The starting design is a 119-residue nanobody that sits against a mostly helical face of its target, a bacterial DUF4258 domain-containing protein. All structures and outcomes here are model predictions, and none has been checked by experiment.

Target: MKVLQQMRQAIRQQKYRISSHANDEMADDFLEAADIENIIFTGKIMRKFTHDPRGARYEVLGDTMDSRRAYAVCRLLASGTFLIITAYVEEKR

Starting design: QVQLQESGGGLVQAGGSLRLSCAASGISISDNILAWYRQTPGKQRERIAIINPVGSKEYVDSVKGRFTISRDDAKNTMYLQMNSLIPEDTAVYYCNLLYISDGGSEEFWGRGTQVTVSS

In silico complex, binder last:
Amino acid sequence: MKVLQQMRQAIRQQKYRISSHANDEMADDFLEAADIENIIFTGKIMRKFTHDPRGARYEVLGDTMDSRRAYAVCRLLASGTFLIITAYVEEKR
Amino acid sequence: QVQLQESGGGLVQAGGSLRLSCAASGISISDNILAWYRQTPGKQRERIAIINPVGSKEYVDSVKGRFTISRDDAKNTMYLQMNSLIPEDTAVYYCNLLYISDGGSEEFWGRGTQVTVSS
């Protein structure tokens, strides 16, 4: 299964966590958990970071529930839990 | 062949309620994003409510608190409960399914149902 499909499966099963740092960033951009879900369902992986000793991180760009473009930076843990590390709205500039 | 069939539209007095249904065939609504749109004459079709596969919902401001989107995956049907209707709600209402696959996405539309709210 492609990694993006694994992320979407984790969302469908509600096996995902939003870190406290991600929650702080989300508040700044008025993003809620439902927006994260929609970013993963509609999005594509824009960047993969492979040199982290905790495993690969992914930057996914997709649509919020209210049609804004936004990024979720995330990791799929060995346990199957999907962790949102940060999220923020795409700047138009 | 995929078909989306709306029902439940009609004429209602202001302050009244209607429940719209969208029954899907040829495709499962499970794992897909569903929405209701409406269109008034002379305007572009607007999305008024959306529900994702895990049940998270969002509405445009003009219908918040009055309309409720829901899904029943076992019956392969989506609903829109419309309360406290006003004449400005008069429109053709369309159901929409966004099919999400490994290779991309595809939208499917119903044919629409007329809702008319008289004063």

Numbering runs sequentially along each chain, without an antibody scheme. CDR2 supplies much of the interface: N52 and S56 hydrogen-bond to target E37, while N52 and P53 lean on target F41. In CDR1, D31 forms a salt bridge with target R12, and in CDR3, D102 hydrogen-bonds to target Q5. Framework R47 bonds to target S67 and the backbone of target M65. This design is the first baseline, and each variant is compared with the baseline of the moment.

The first substitution, E58S, shortens a CDR2 residue that rests on target M65. If we introduce it, we see steady predicted binding, and the baseline stays. Serine still meets M65, and binder I100 gains contact with target F41. The glutamate's charge appears dispensable here.

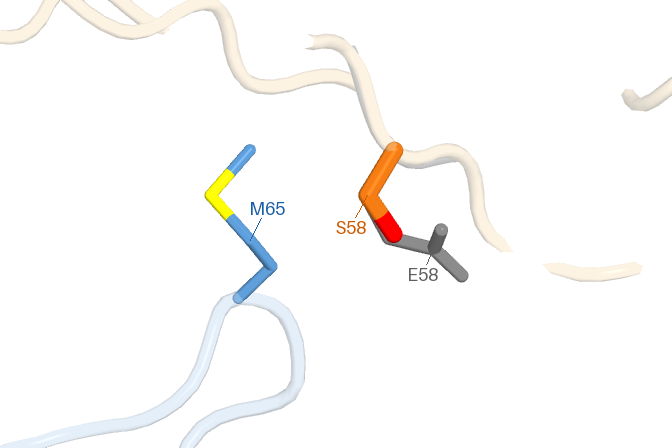
E58S beside target M65, with the old side chain gray, the new one orange and target residues blue. These views use one predicted model apiece and draw its polar contacts as dashes; only those that persist from model to model count as bonds in the text.

D31G removes the salt bridge to target R12, and S56K replaces the serine that touches target A34 and bonds to E37. For this variant, predicted affinity declines sharply. No reliable binding pose emerges, so the damage cannot be traced to either substitution.

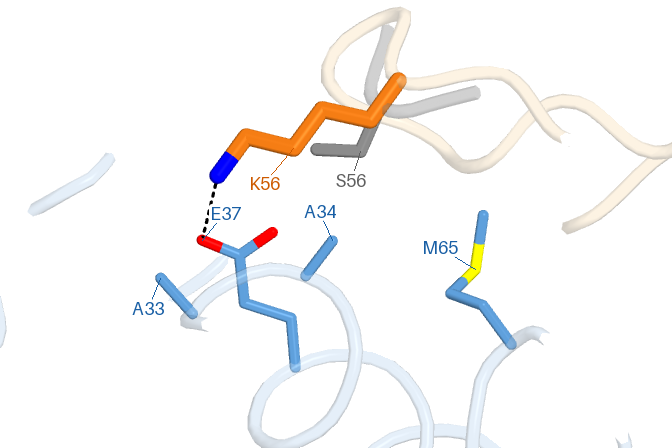
S56K with target A33, A34, E37 and M65.

K57F puts an aromatic ring in place of a CDR2 lysine that only grazes target M65. With it, the binder is predicted to grip about the same, and the baseline is unchanged. Binder I100 again picks up target F41, but the ring itself only brushes M65, suggesting a peripheral position.

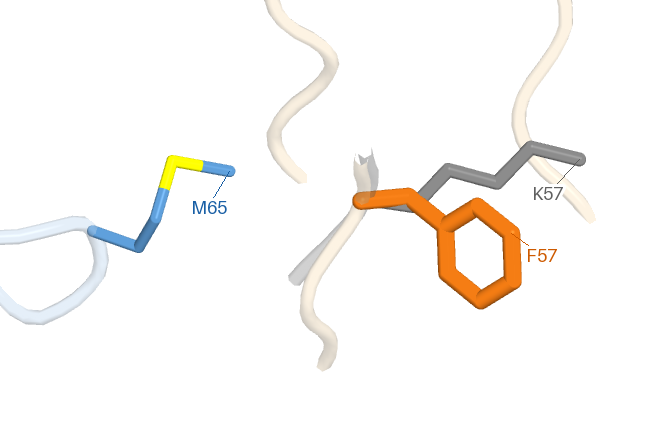
K57F beside target M65.

The next design combines N52L, V54T and Y99L. N52 bonds to target E37 and touches F41, V54 lies against target R12, and Y99 in CDR3 has no lasting contact. If we introduce all three, we see tighter predicted binding, and this becomes the baseline. L52 spreads across target E37, N38, F41 and M65. T54 meets target I11, E37 and F41 and hydrogen-bonds to E37, while L99 stays out of contact and binder R47 loses its bond to target S67. Plausibly leucine fills a partly hydrophobic patch while threonine takes over the bond to E37, though this design cannot separate the contributions.

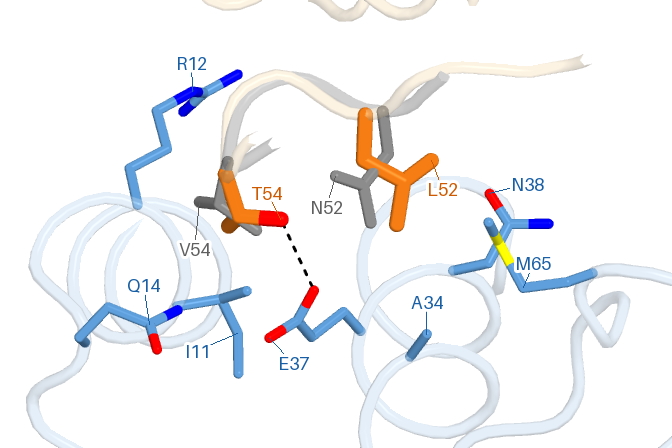
N52L and V54T with target I11, R12, Q14, A34, E37, N38 and M65.

S105N lengthens a CDR3 residue with no consistent target contact. For this variant, predicted affinity improves, and the substitution is carried forward. Asparagine comes just within reach of target R8, F41 and T42, so its longer polar side chain may help settle the loop against this edge of the site.

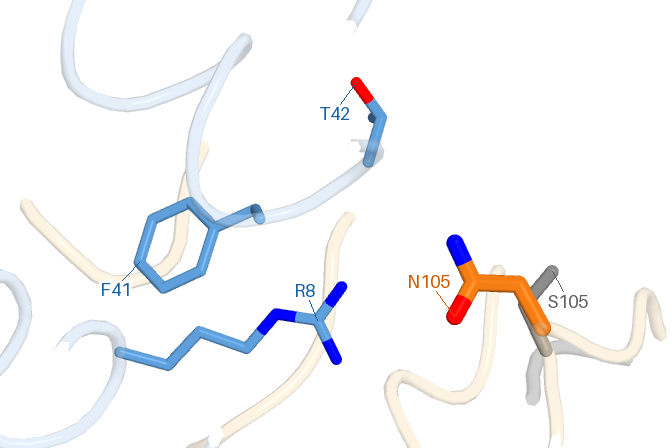
S105N with target R8, F41 and T42.

I29V trims a CDR1 residue that does not engage the target, and E58S again shortens the side chain on target M65. With both, the binder is predicted to grip far better, and this is the new baseline. V29 makes no contact, S58 keeps M65, and binder D31 stops resting against target R12. The contacts do not explain the gain. E58S alone was neutral in the starting design, but I29V is never tried alone, so neither can take the credit.

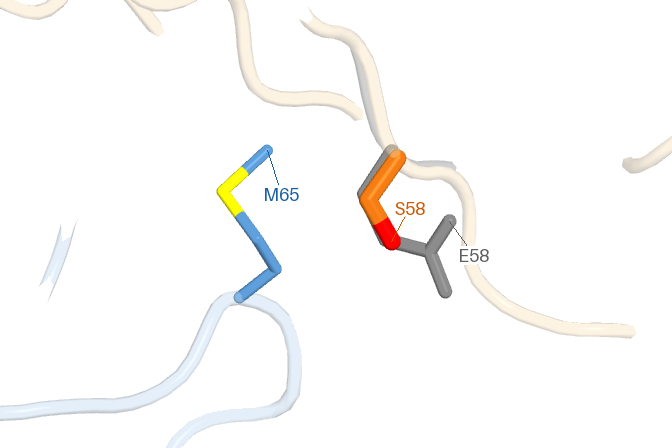
E58S next to target M65.

D31G strips the side chain from a residue that now holds target R12 through a backbone hydrogen bond. If we introduce it, we see looser predicted binding, and the baseline stays. Glycine keeps that bond, so the cost may come from a more flexible CDR1 or from losing negative charge near the arginine.

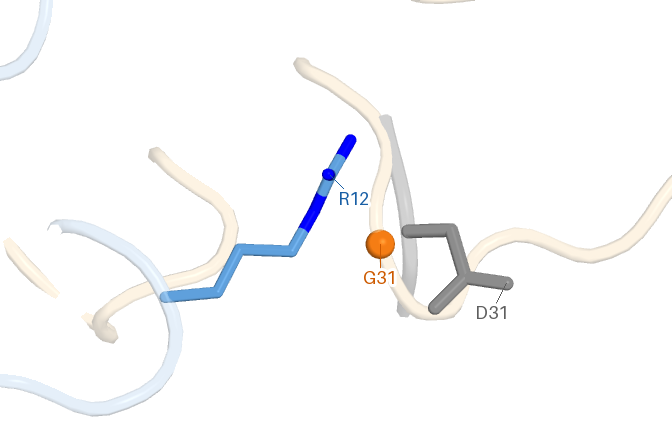
D31G beside target R12.

S30R changes a CDR1 residue outside the interface, while S56K replaces the serine at target A34 and E37. For this variant, predicted affinity declines. R30 finds no partner. K56 forms a salt bridge with target E37, bonds to Q14 and lies along A33 and A34, while binder L52 shifts from E37 toward A34. Binder I33 and I50 also gain contacts. A richer set of contacts need not mean a better design, and the long lysine may be disturbing its neighbors.

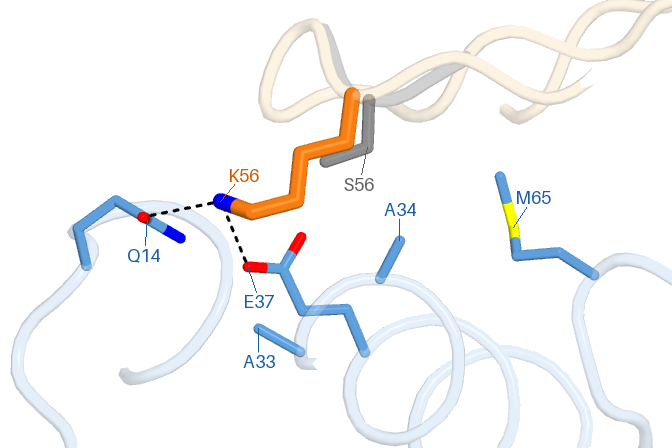
S56K with target Q14, A33, A34, E37 and M65.

Another design joins S28T, at a CDR1 position with no contact, to D31G at target R12 and S56K at target A34 and E37. With these, the binder is predicted to grip worse. T28 remains unengaged, G31 keeps its backbone bond, and K56 makes the same salt bridge. Binder L52 again leaves target E37, and binder S101 loses a backbone bond to target R8. D31G is unfavorable alone and could account for the decline.

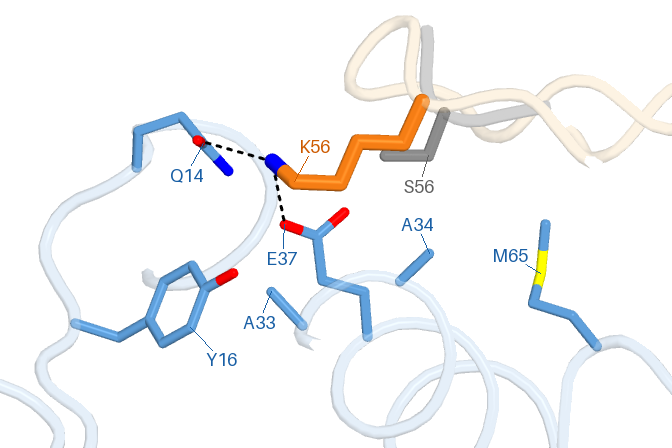
S56K among target Q14, Y16, A33, A34, E37 and M65.

I50L, L52F and N105I come together. I50 skims target N38 and M65, L52 covers the patch around target F41, and N105 in this baseline hydrogen-bonds to the backbone of target T42. If we introduce them, we see much looser predicted binding. The model finds no dependable pose. Phenylalanine may crowd the patch, and isoleucine cannot make a side-chain hydrogen bond, but neither effect is isolated.

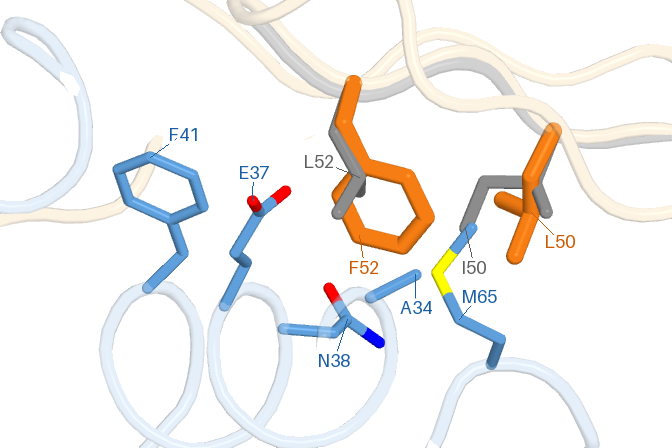
L52F and I50L laid onto the baseline's pose, with target A34, E37, N38, F41 and M65.

S56K, at target A34 and E37, is next paired with L99Y, which restores tyrosine at a position without target contact. For this variant, predicted affinity declines steeply. K56 again bridges to E37 and Y99 touches nothing on the target. Binder L52, T54 and S101 lose their respective holds on target E37, F41 and R8. The drop is larger than with S56K's other partners on this baseline, which casts suspicion on L99Y.

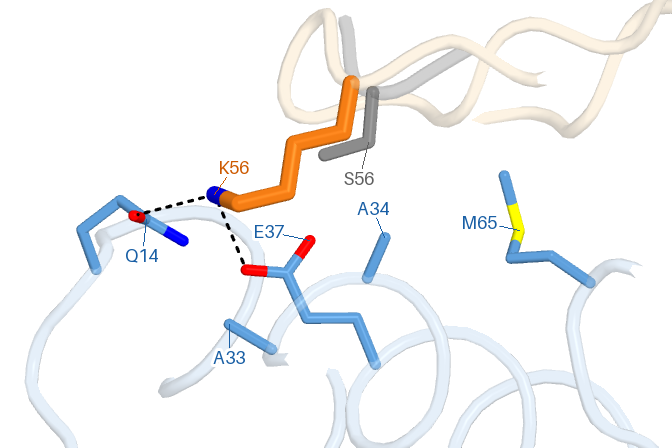
S56K surrounded by target Q14, A33, A34, E37 and M65.

N105F alone replaces the asparagine bonded to the backbone of target T42. With it, the binder is predicted to grip far worse. The ring only brushes T42 and the hydrogen bond is gone. Since asparagine also outperforms serine, this position seems to need a polar group with enough reach.

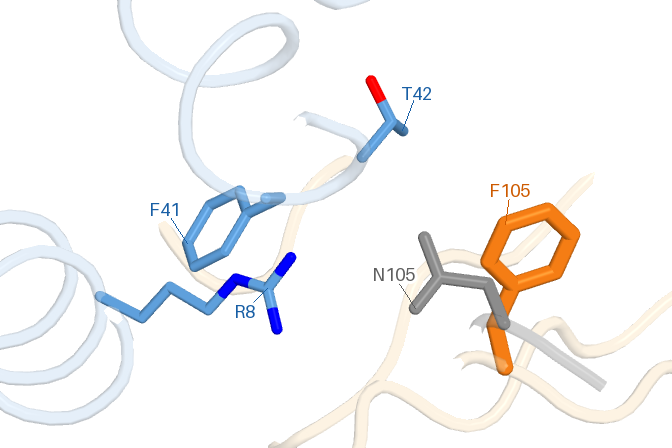
N105F with target R8, F41 and T42.

L52S shrinks the leucine on the target's F41 patch, S56P removes the hydroxyl bonded to target E37, and D102T replaces the aspartate bonded to target Q5. If we introduce these, we see much looser predicted binding. S52 retains only target M65, while P56 and T102 still touch target A34 and Q5 but make no hydrogen bonds. Lost packing and lost bonds probably both contribute.

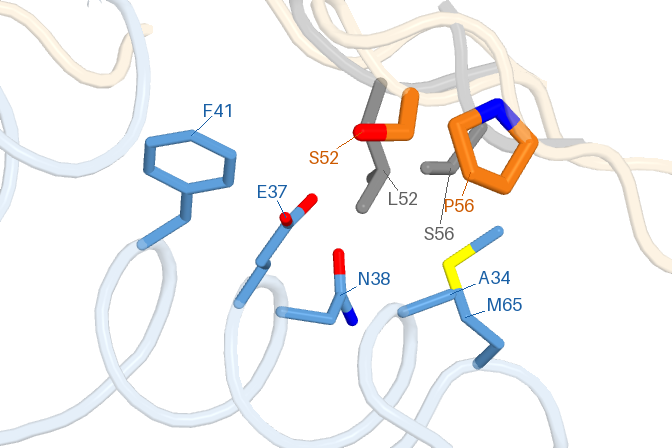
L52S and S56P with target A34, E37, N38, F41 and M65.

D31G at target R12 is combined with S56H at target A34 and E37, and K57T at the fringe of target M65. For this variant, predicted affinity declines. G31 and T57 keep their predecessors' contacts, but H56 touches A34 without bonding to E37. Binder L52 loses E37 and T54 loses target F41, though binder I33 gains it. Histidine may fit poorly, but D31G could explain the result by itself.

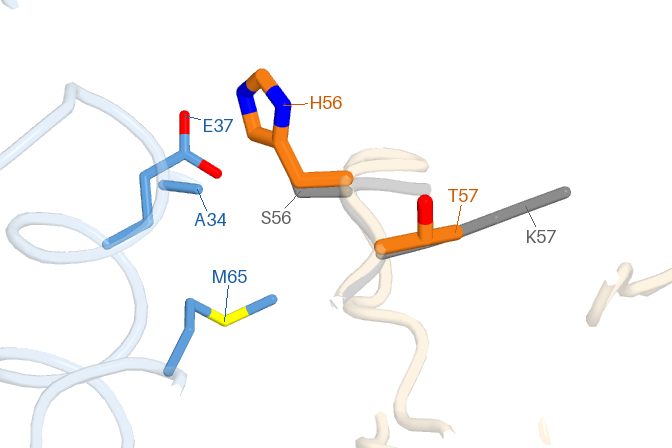
S56H and K57T with target A34, E37 and M65.

S58A changes the residue on target M65, I100L the one against target R8 and F41, and S101H the one with a backbone bond to R8. With all three, the binder is predicted to grip far worse. A58 keeps M65, but L100 holds only F41, and H101 merely skims target Q5 and R8. CDR3's weakened hold on R8 is a likely cause.

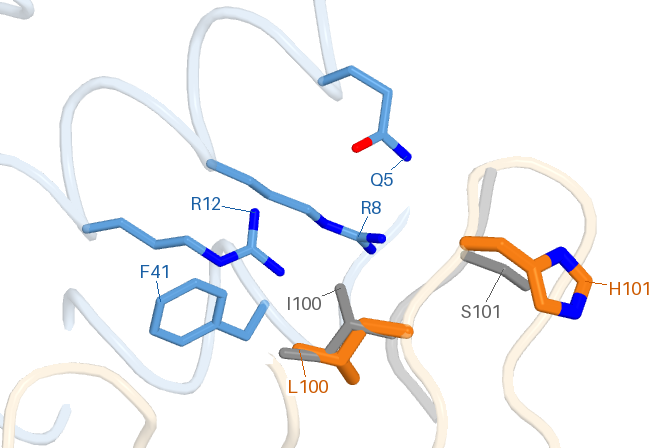
I100L and S101H with target Q5, R8, R12 and F41.

L52E puts a charge on the patch formed by target E37, N38, F41 and M65, and L98I alters a residue that grazes target T42. If we introduce both, we see much looser predicted binding. No trustworthy pose is found. Repulsion between the new glutamate and E37 is plausible, though L98I may share the blame.

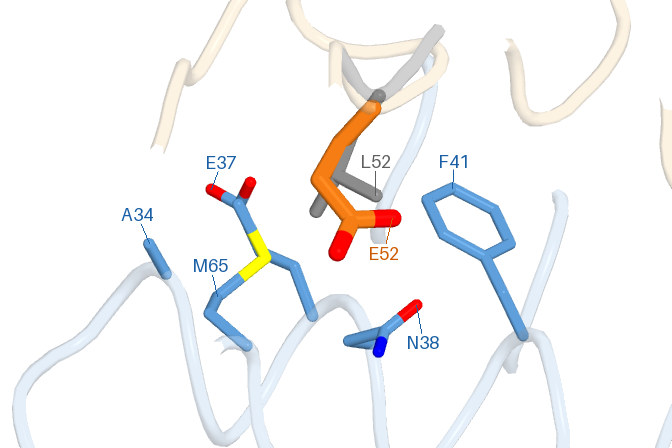
L52E laid onto the baseline's pose, with target A34, E37, N38, F41 and M65.

D31Q, P53F and S101W enlarge residues that meet target R12, F41 and R8, respectively. For this variant, predicted affinity declines sharply. The complex has no convincing pose. Large rings may not fit at these close contacts, and losing proline may loosen CDR2.

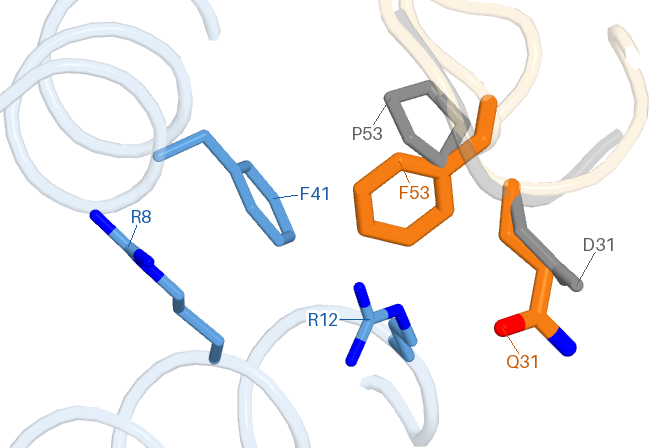
P53F and D31Q with target R8, R12 and F41.

D31G, at target R12, is paired with K57T, which lightly touches target M65. With these, the binder is predicted to grip worse. Both contacts persist, but binder D102 loses its hydrogen bond to target Q5. The outcome resembles D31G alone, suggesting that K57T matters little.

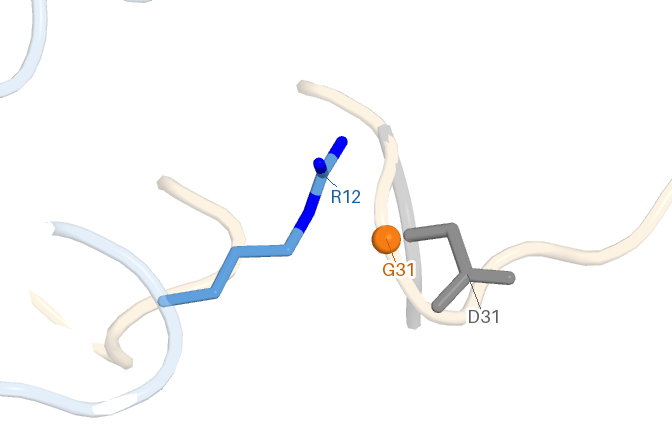
D31G next to target R12.

L99Y by itself changes a CDR3 residue with no stable target contact. If we introduce it, we see much looser predicted binding. Tyrosine makes no contact either, so the effect is presumably indirect, perhaps through the shape of CDR3. This could account for the steep drop with S56K and L99Y, and suggests that Y99L contributed to the earlier gain.

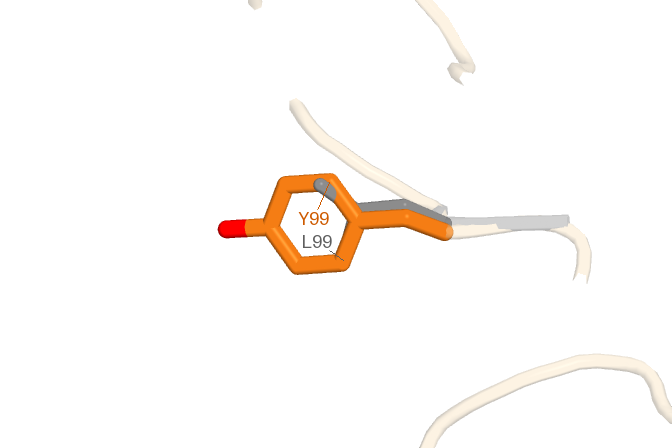
L99Y, with no target residue close enough to be drawn.

The best design overall carries I29V, N52L, V54T, E58S, Y99L and S105N. It is predicted to bind far better than the start, with a confidently modelled interface.

Final design: QVQLQESGGGLVQAGGSLRLSCAASGISVSDNILAWYRQTPGKQRERIAIILPTGSKSYVDSVKGRFTISRDDAKNTMYLQMNSLIPEDTAVYYCNLLLISDGGNEEFWGRGTQVTVSS

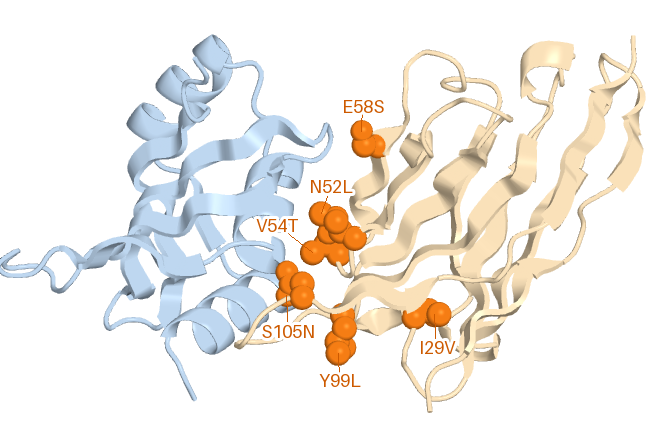
The final complex, with the target pale blue, the binder pale orange and side chains that differ from the start as orange spheres.

Against this target, the predictions favor a CDR2 that covers the patch around target F41 and hydrogen-bonds to target E37. That means a medium-sized hydrophobic leucine at binder position 52, proline at 53, and small hydroxyl side chains at 54 and 56. Serine suffices at 58, where it joins binder R47 at target M65, and position 57 appears tolerant.

In CDR3, the favored arrangement has I100 against target R8 and F41, S101 bonded through backbone to R8, D102 bonded to target Q5, and a polar N105 reaching the backbone of target T42. Away from direct contact, leucine is strongly preferred to tyrosine at binder position 99, and V29 accompanies the largest gain.

The predictions argue against glycine at binder position 31, where aspartate does better, and against phenylalanine at 105. Designs with aromatic, acidic or very small residues at 52, lysine, histidine or proline at 56, or bulky rings at 53 and 101 also fare worse, although those substitutions always appear alongside others.